User: A tryptophan on a strand of the bacterial transcriptional regulator MraZ lies in the site where a 66-residue minibinder is modelled to sit. What surrounds it, and how does the binder meet that surface?

The target sequence is: MGSVTGTYEHSIDAKGRLFIPAKLREELGDTFYLAMGVDTCLAIYPQESWDRFTEKFASLPVSKSKDMRSLFANAVKCVPDSQGRIVIPQRLRTYADLEKDVVIIGVHNRAEIWSAARWNSEEEEMTPEKMAALMDSLGM

The starting binder is: SFSEDDRMRILAAELEGALEESQRLGDEEAVELYRAAAMLLRMMPDPGQQMAVLRRALEKVERARQ

Modelled complex:
Amino acid sequence: MGSVTGTYEHSIDAKGRLFIPAKLREELGDTFYLAMGVDTCLAIYPQESWDRFTEKFASLPVSKSKDMRSLFANAVKCVPDSQGRIVIPQRLRTYADLEKDVVIIGVHNRAEIWSAARWNSEEEEMTPEKMAALMDSLGM
Amino acid sequence: SFSEDDRMRILAAELEGALEESQRLGDEEAVELYRAAAMLLRMMPDPGQQMAVLRRALEKVERARQ
């Protein structure tokens, strides 16, 4: 699987549909999973990666954890329509505080969907200094 | 065993759960640490570095609460 990259600004329509850029679909594939992401966002994972993970995971005790059950219970399989759009279920829009305007970013092996308002309110440019400060806060 | 991507997904789910719990408890220091970890994950393409960030955040909060 190639690297998922880029930042894309789009809008959710009145029916809860969101265009997924063709550049991202090249890396995510024709079918992918939409799930809760970390810190009030959604994540999009390629189907093959998600299915293999699910198969392995279901056989392990950690599969019973509250966090993992929540992740699987709220994940949805997506197949973009002929115009490249997916429906984002209301529960996931509520989880990620999504309004009309969103930002979609590529994050290596997945994509993420963010409220544009939240994304822009954290608009500090990521600099080497900020990265170092974040690492220091973790003792790294 | 699990690939690094698989382990990262498990740790990410644990991080989100820990973040939600910390918000419910009003533990602002923990929330800040978990959000820092989330930001760093997005900047680091290497799964090994991603896992190190997740583990460090979880460990740091656990130590602070003991």

Expert: That is the target's Trp114, in a site that also includes acidic Asp39 and Glu112, a helix bearing Phe53 and Lys56, and a methionine-rich tail. The binder's first helix runs from the target's Phe53 toward its Asp39, the second meets Trp114 and the tail, and the third meets the tail's tip. All structures and binding effects here are computed from predictions of the interface, not measured.

User: The binder's Leu40, in its second helix, rests against the target's Met131, Leu134, Met135 and Leu138. Is binding gained or reduced with L40W?

Expert: Reduced, by prediction, so the starting design remains the template, the best design so far. The mutant has no reliable placement on the target. Tryptophan is probably too bulky for a patch that accommodates leucine.

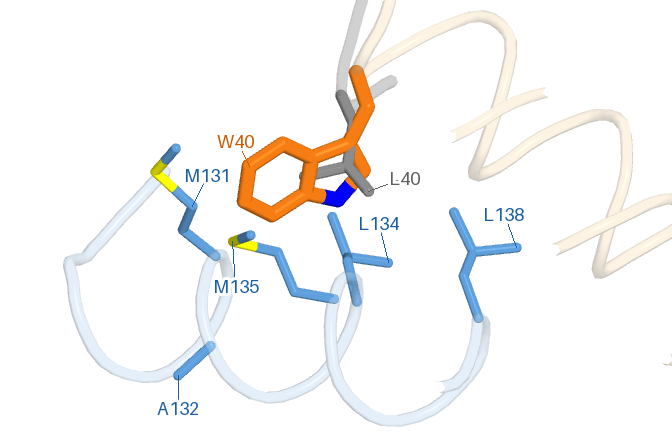
L40W is overlaid on the earlier pose near the target's Met131, Leu134 and Met135, with the old side chain gray, the new one orange and target residues blue. The close-ups each come from a single predicted structure, whose polar contacts are dashed; the text follows the consensus of the predictions, so the two can differ.

User: Next door, the binder's Leu41 only grazes the target's Val107. Which better describes the L41M mutant: a stronger binder than the template, or a weaker one?

Expert: A much stronger one in the prediction, and L41M joins the template. Met41 merely brushes the target's Arg110, so its own contacts don't explain the gain. Elsewhere, the binder's Phe2, Asp5 and Met39 gain packing against the target's Phe53, Asn109 and Trp114 respectively, while its Met39 and Lys60 leave the target's Leu134 and Leu138. Flexible methionine may let the helices settle differently.

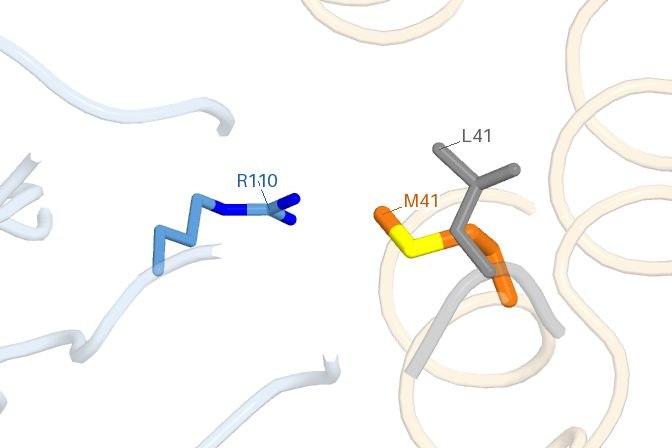
L41M is shown with the target's Arg110.

User: The binder's Arg42, in the second helix, hydrogen-bonds to the backbone of the target's Val38, forms a salt bridge with its Glu112 and lies against its Trp114, close to its like-charged Arg110. Would R42N hurt the binder's grip?

Expert: Yes, it is predicted to weaken binding severely, and the template keeps Arg42. No dependable bound arrangement emerges. Short, neutral asparagine cannot make the salt bridge and probably falls short of the other partners.

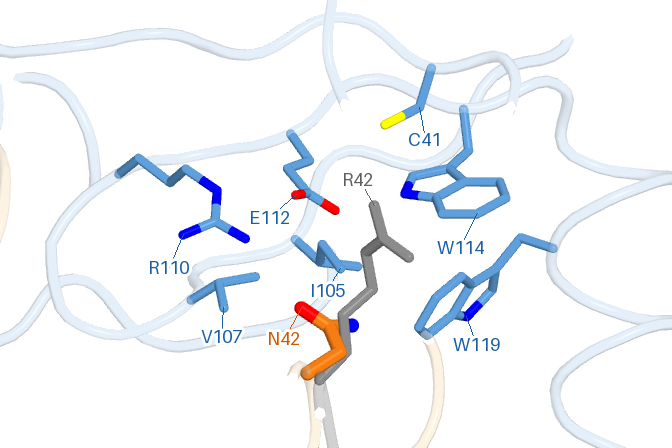
R42N is overlaid on the earlier pose among the target's Arg110, Glu112 and Trp114.

User: The binder's Met43 ends that helix against the target's Glu123, Met126 and Met131. Does M43K favour binding or disfavour it?

Expert: Neither, it seems from the prediction, so Met43 stays. Lysine forms a salt bridge with the target's Glu123 and still lies along both methionines. The new charge pair may just offset the cost of partly burying a charge.

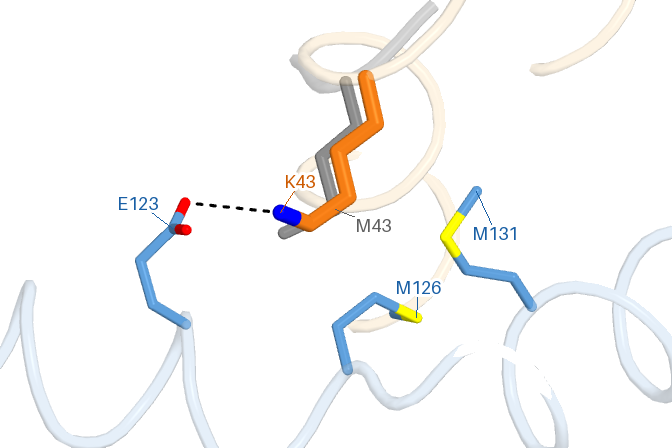
M43K is shown with the target's Glu123, Met126 and Met131.

User: In the third helix, the binder's Val53 touches the target's Met140. Does the V53W mutant bind less well than the template?

Expert: Yes, less well as modelled, and the edit is dropped. The binder sits differently, with Trp53 against the target's Met131, Leu134, Met135 and Leu138. The large ring may not fit where valine does, forcing a poorer arrangement.

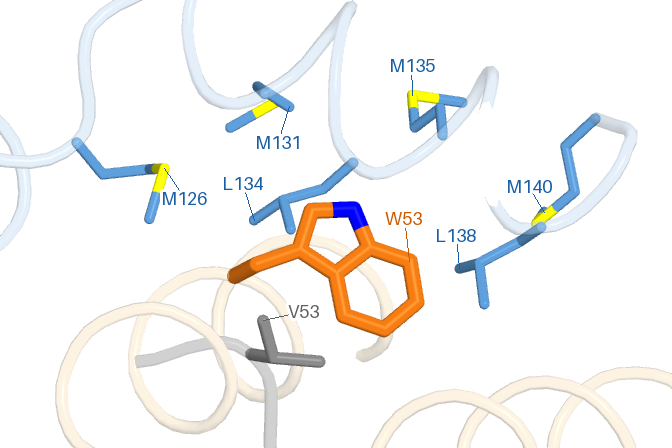
V53W is shown with the old binder overlaid on the new pose, near the target's Met131, Leu134, Met135 and Leu138.

User: The binder's Arg56, a turn further on, hydrogen-bonds to the backbone of the target's Leu138 and Gly139 and leans on its Leu138 and Met140. Is binding gained or reduced with R56F?

Expert: Sharply reduced, the prediction says, so Arg56 is retained. The mutant cannot be placed with confidence. Phenylalanine has no side-chain donors for those hydrogen bonds, which likely hold the target's tail.

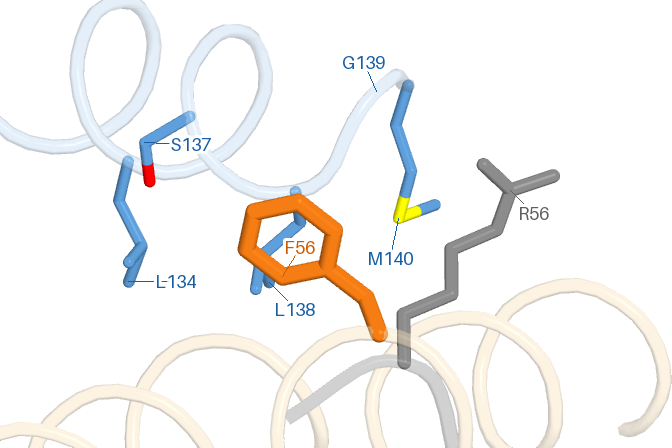
R56F is overlaid on the earlier pose beside the target's Leu138, Gly139 and Met140.

User: In the first helix, the binder's Asp6 sits against the target's Phe53 and forms a salt bridge with its Lys56. Is the D6E mutant a stronger binder than the template, or a weaker one?

Expert: Neither; it is predicted to bind equivalently, and Asp6 stays. Glutamate keeps both interactions and adds packing against the target's Lys56, while the binder's Ile10 picks up the target's Met68. With the charge preserved, the extra length seems to matter little.

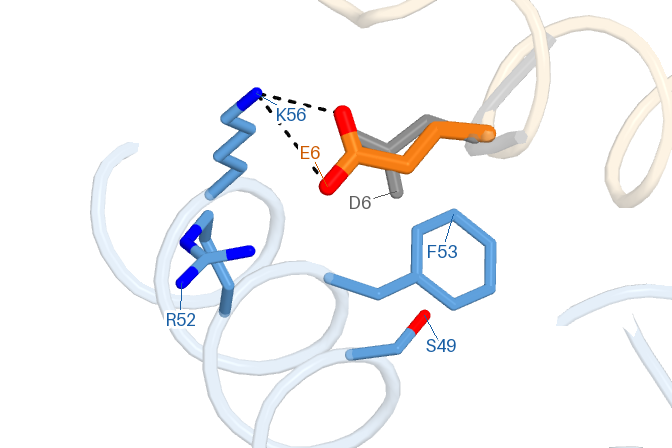
D6E is shown with the target's Phe53 and Lys56.

User: The binder's Ala12, also in the first helix, hardly reaches the target's Val38. Would A12L hurt the binder's grip?

Expert: No, it is expected to improve it, and the template becomes L41M+A12L. Leu12 nestles against the target's Val38 and Arg110. The larger nonpolar side chain probably fills space that alanine leaves open.

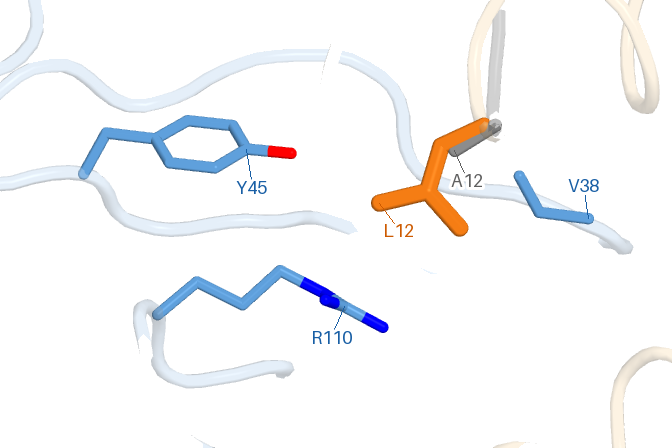
A12L is shown with the target's Val38, Tyr45 and Arg110.

User: Back at the binder's Asp6, with its contacts to the target's Phe53 and Lys56, does D6A favour binding or disfavour it?

Expert: It strongly disfavours predicted binding, so the template is unchanged. No trustworthy complex results. Since glutamate is tolerated here, losing the negative charge opposite the target's Lys56 is the likely cause.

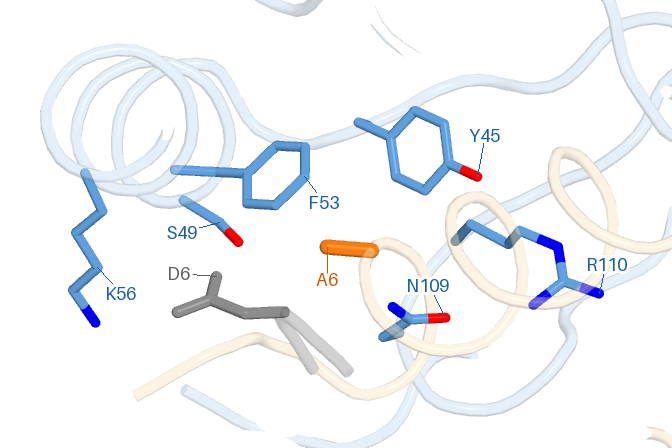
D6A is overlaid on the earlier pose near the target's Ser49, Phe53 and Lys56.

User: The binder's Leu15, in the first helix, skims the target's Val38. Does the L15E mutant bind less well than the template?

Expert: Yes, far less well by computation, and it is set aside. The binder adopts a different pose, where Glu15 makes only faint contact with the target's Asn109. In the original pose, a carboxylate might be unwelcome near the target's nonpolar Val38 and acidic Asp39.

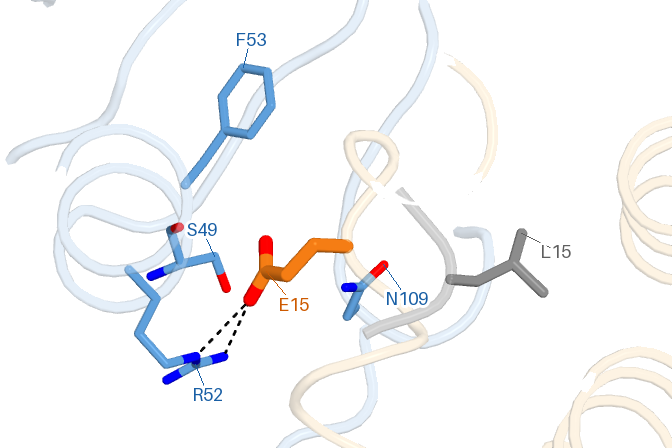
L15E is shown with the old binder overlaid on the new pose, near the target's Phe53 and Asn109.

User: Is binding gained or reduced if that same leucine, at the fringe of the target's Val38, takes the edit L15M?

Expert: Neither; predicted binding is essentially unchanged, so Leu15 stays. Methionine does settle against the target's Val38, but that contact from a flexible chain apparently adds too little to matter.

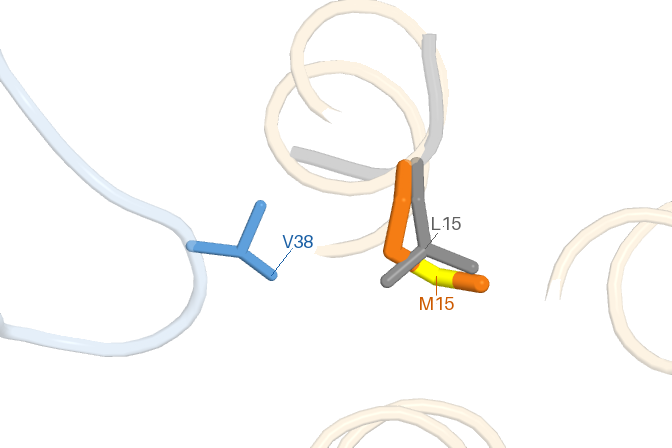
L15M is shown with the target's Val38.

User: V53R replaces the binder's valine that rests on the target's Met140. Which better describes this mutant: stronger than the template, or weaker?

Expert: Much weaker, as predicted, and Val53 is kept. The binder's position becomes uncertain. Arginine and tryptophan both fare worse than valine, suggesting that this spot suits a compact nonpolar side chain.

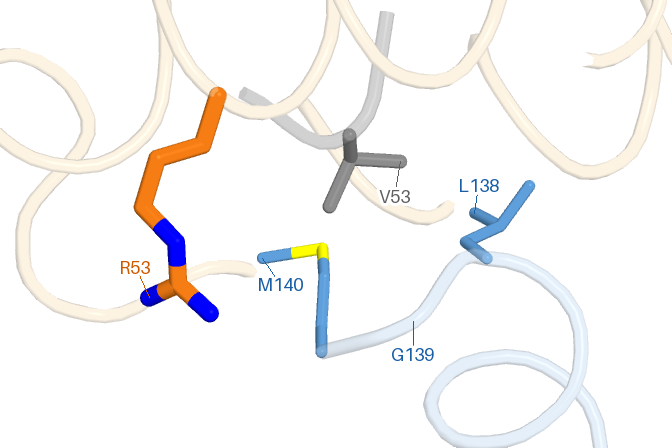
V53R is overlaid on the earlier pose beside the target's Leu138, Gly139 and Met140.

User: D6F puts an aromatic ring where the binder's Asp6 meets the target's Phe53 and Lys56. Would it hurt the binder's grip?

Expert: Yes, modelled binding weakens greatly, and Asp6 remains. There is no convincing docked structure. Any ring stacking with the target's Phe53 seems unable to replace the salt bridge, which alanine also lacks.

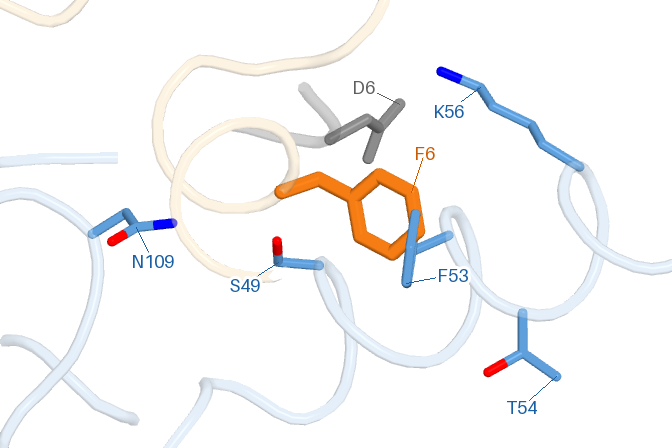
D6F is overlaid on the earlier pose near the target's Phe53 and Lys56.

User: The binder's Ser3, in the opening loop, has just a glancing contact with the target's Lys56. Does S3T favour binding or disfavour it?

Expert: Neither, the prediction suggests, and the template keeps Ser3. Threonine touches that lysine just as lightly, so its added methyl group probably has little to engage.

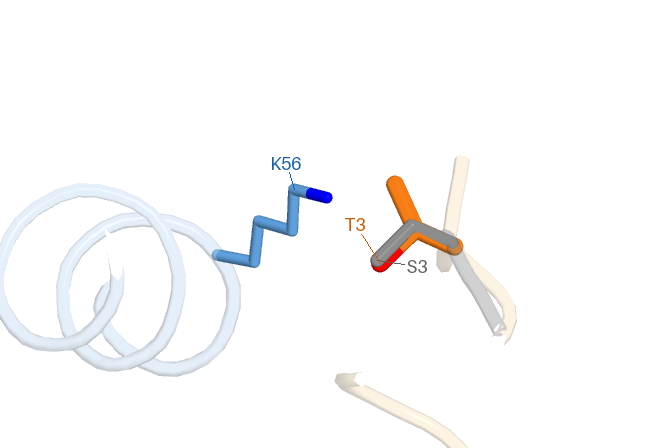
S3T is shown with the target's Lys56.

User: In the second helix, the binder's Ala38 scarcely meets the target's Val38. Does the A38L mutant bind less well than the template?

Expert: No, about as well in the prediction, though the edit is not carried forward. Leucine fits against the target's Val38, but the binder's Leu12 leaves the target's Arg110, and the binder's Glu16 loses its hydrogen bonds to the target's Tyr95 and Asp39 backbone. The gain and losses may cancel.

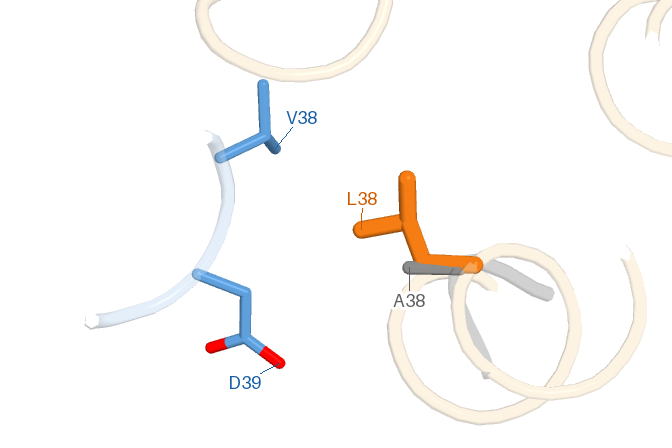
A38L is shown with the target's Val38 and Asp39.

User: The binder's Leu15 still only brushes the target's Val38. Is binding gained or reduced with L15Y?

Expert: Gained, by prediction, and L15Y enters the template. Tyr15 lies against the target's Val38. Methionine makes that contact without benefit, so the advantage may come from the broad, rigid ring, which covers the valine without bringing glutamate's charge.

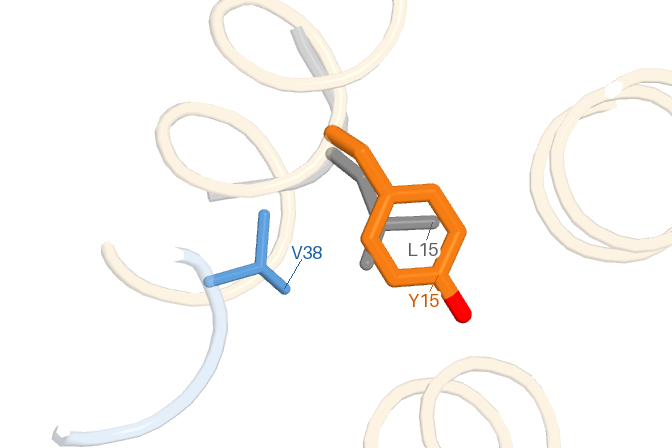
L15Y is shown with the target's Val38.

User: The binder's Arg35, in the second helix, rests on the target's Asp39 and forms salt bridges with its Asp39 and Glu122, near its like-charged Arg118. Is the R35H mutant a stronger binder than the template, or a weaker one?

Expert: A far weaker one, as computed, so Arg35 stays. The prediction settles on no reliable pose. Histidine is shorter and mostly neutral, and presumably cannot link the two acids.

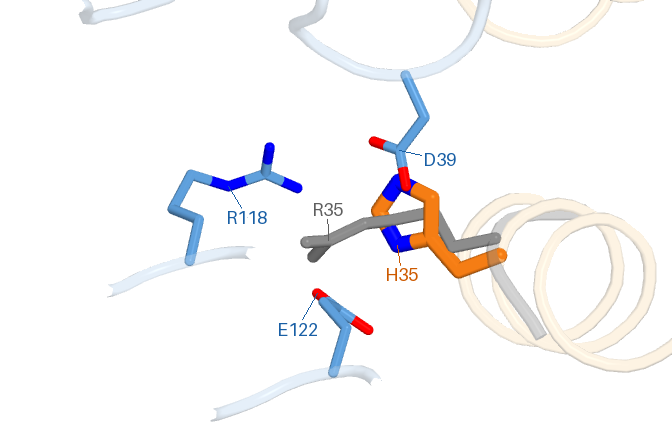
R35H is overlaid on the earlier pose among the target's Asp39, Arg118 and Glu122.

User: Which design ranks highest overall?

Expert: L41M+A12L+L15Y, which is predicted to bind far better than the start and has a confidently modelled interface.

Its sequence is: SFSEDDRMRILLAEYEGALEESQRLGDEEAVELYRAAAMLMRMMPDPGQQMAVLRRALEKVERARQ

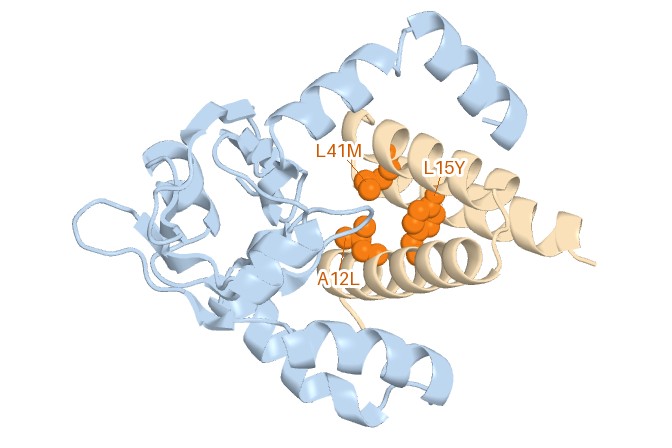
The final complex shows the target in pale blue and the binder in pale orange, with the side chains of L41M+A12L+L15Y as orange spheres.

User: What does this target want from a binder?

Expert: The predictions favour charged anchors with enough reach. The binder's Arg35 pairs with the target's Asp39 and Glu122, its Arg42 with the target's Glu112 and Val38 backbone, and its Arg56 with the backbone of the target's tail. Binder position 6 wants an acid, aspartate or glutamate, facing the target's Lys56.

They also favour covering the target's Val38 from the first helix, with leucine at binder position 12 and tyrosine at 15. Methionine at 41 brings a large predicted gain, perhaps indirectly. Against the methionine-rich tail, the binder's modestly sized Leu40 and Val53 are preferred, while threonine at 3, leucine at 38 and lysine at 43 are tolerated without benefit.

The predictions argue against neutralising the anchors, placing tryptophan at binder position 40 or 53, and introducing glutamate at 15 or arginine at 53. An added contact is no guarantee of better predicted binding, especially when existing hydrogen bonds are lost with it.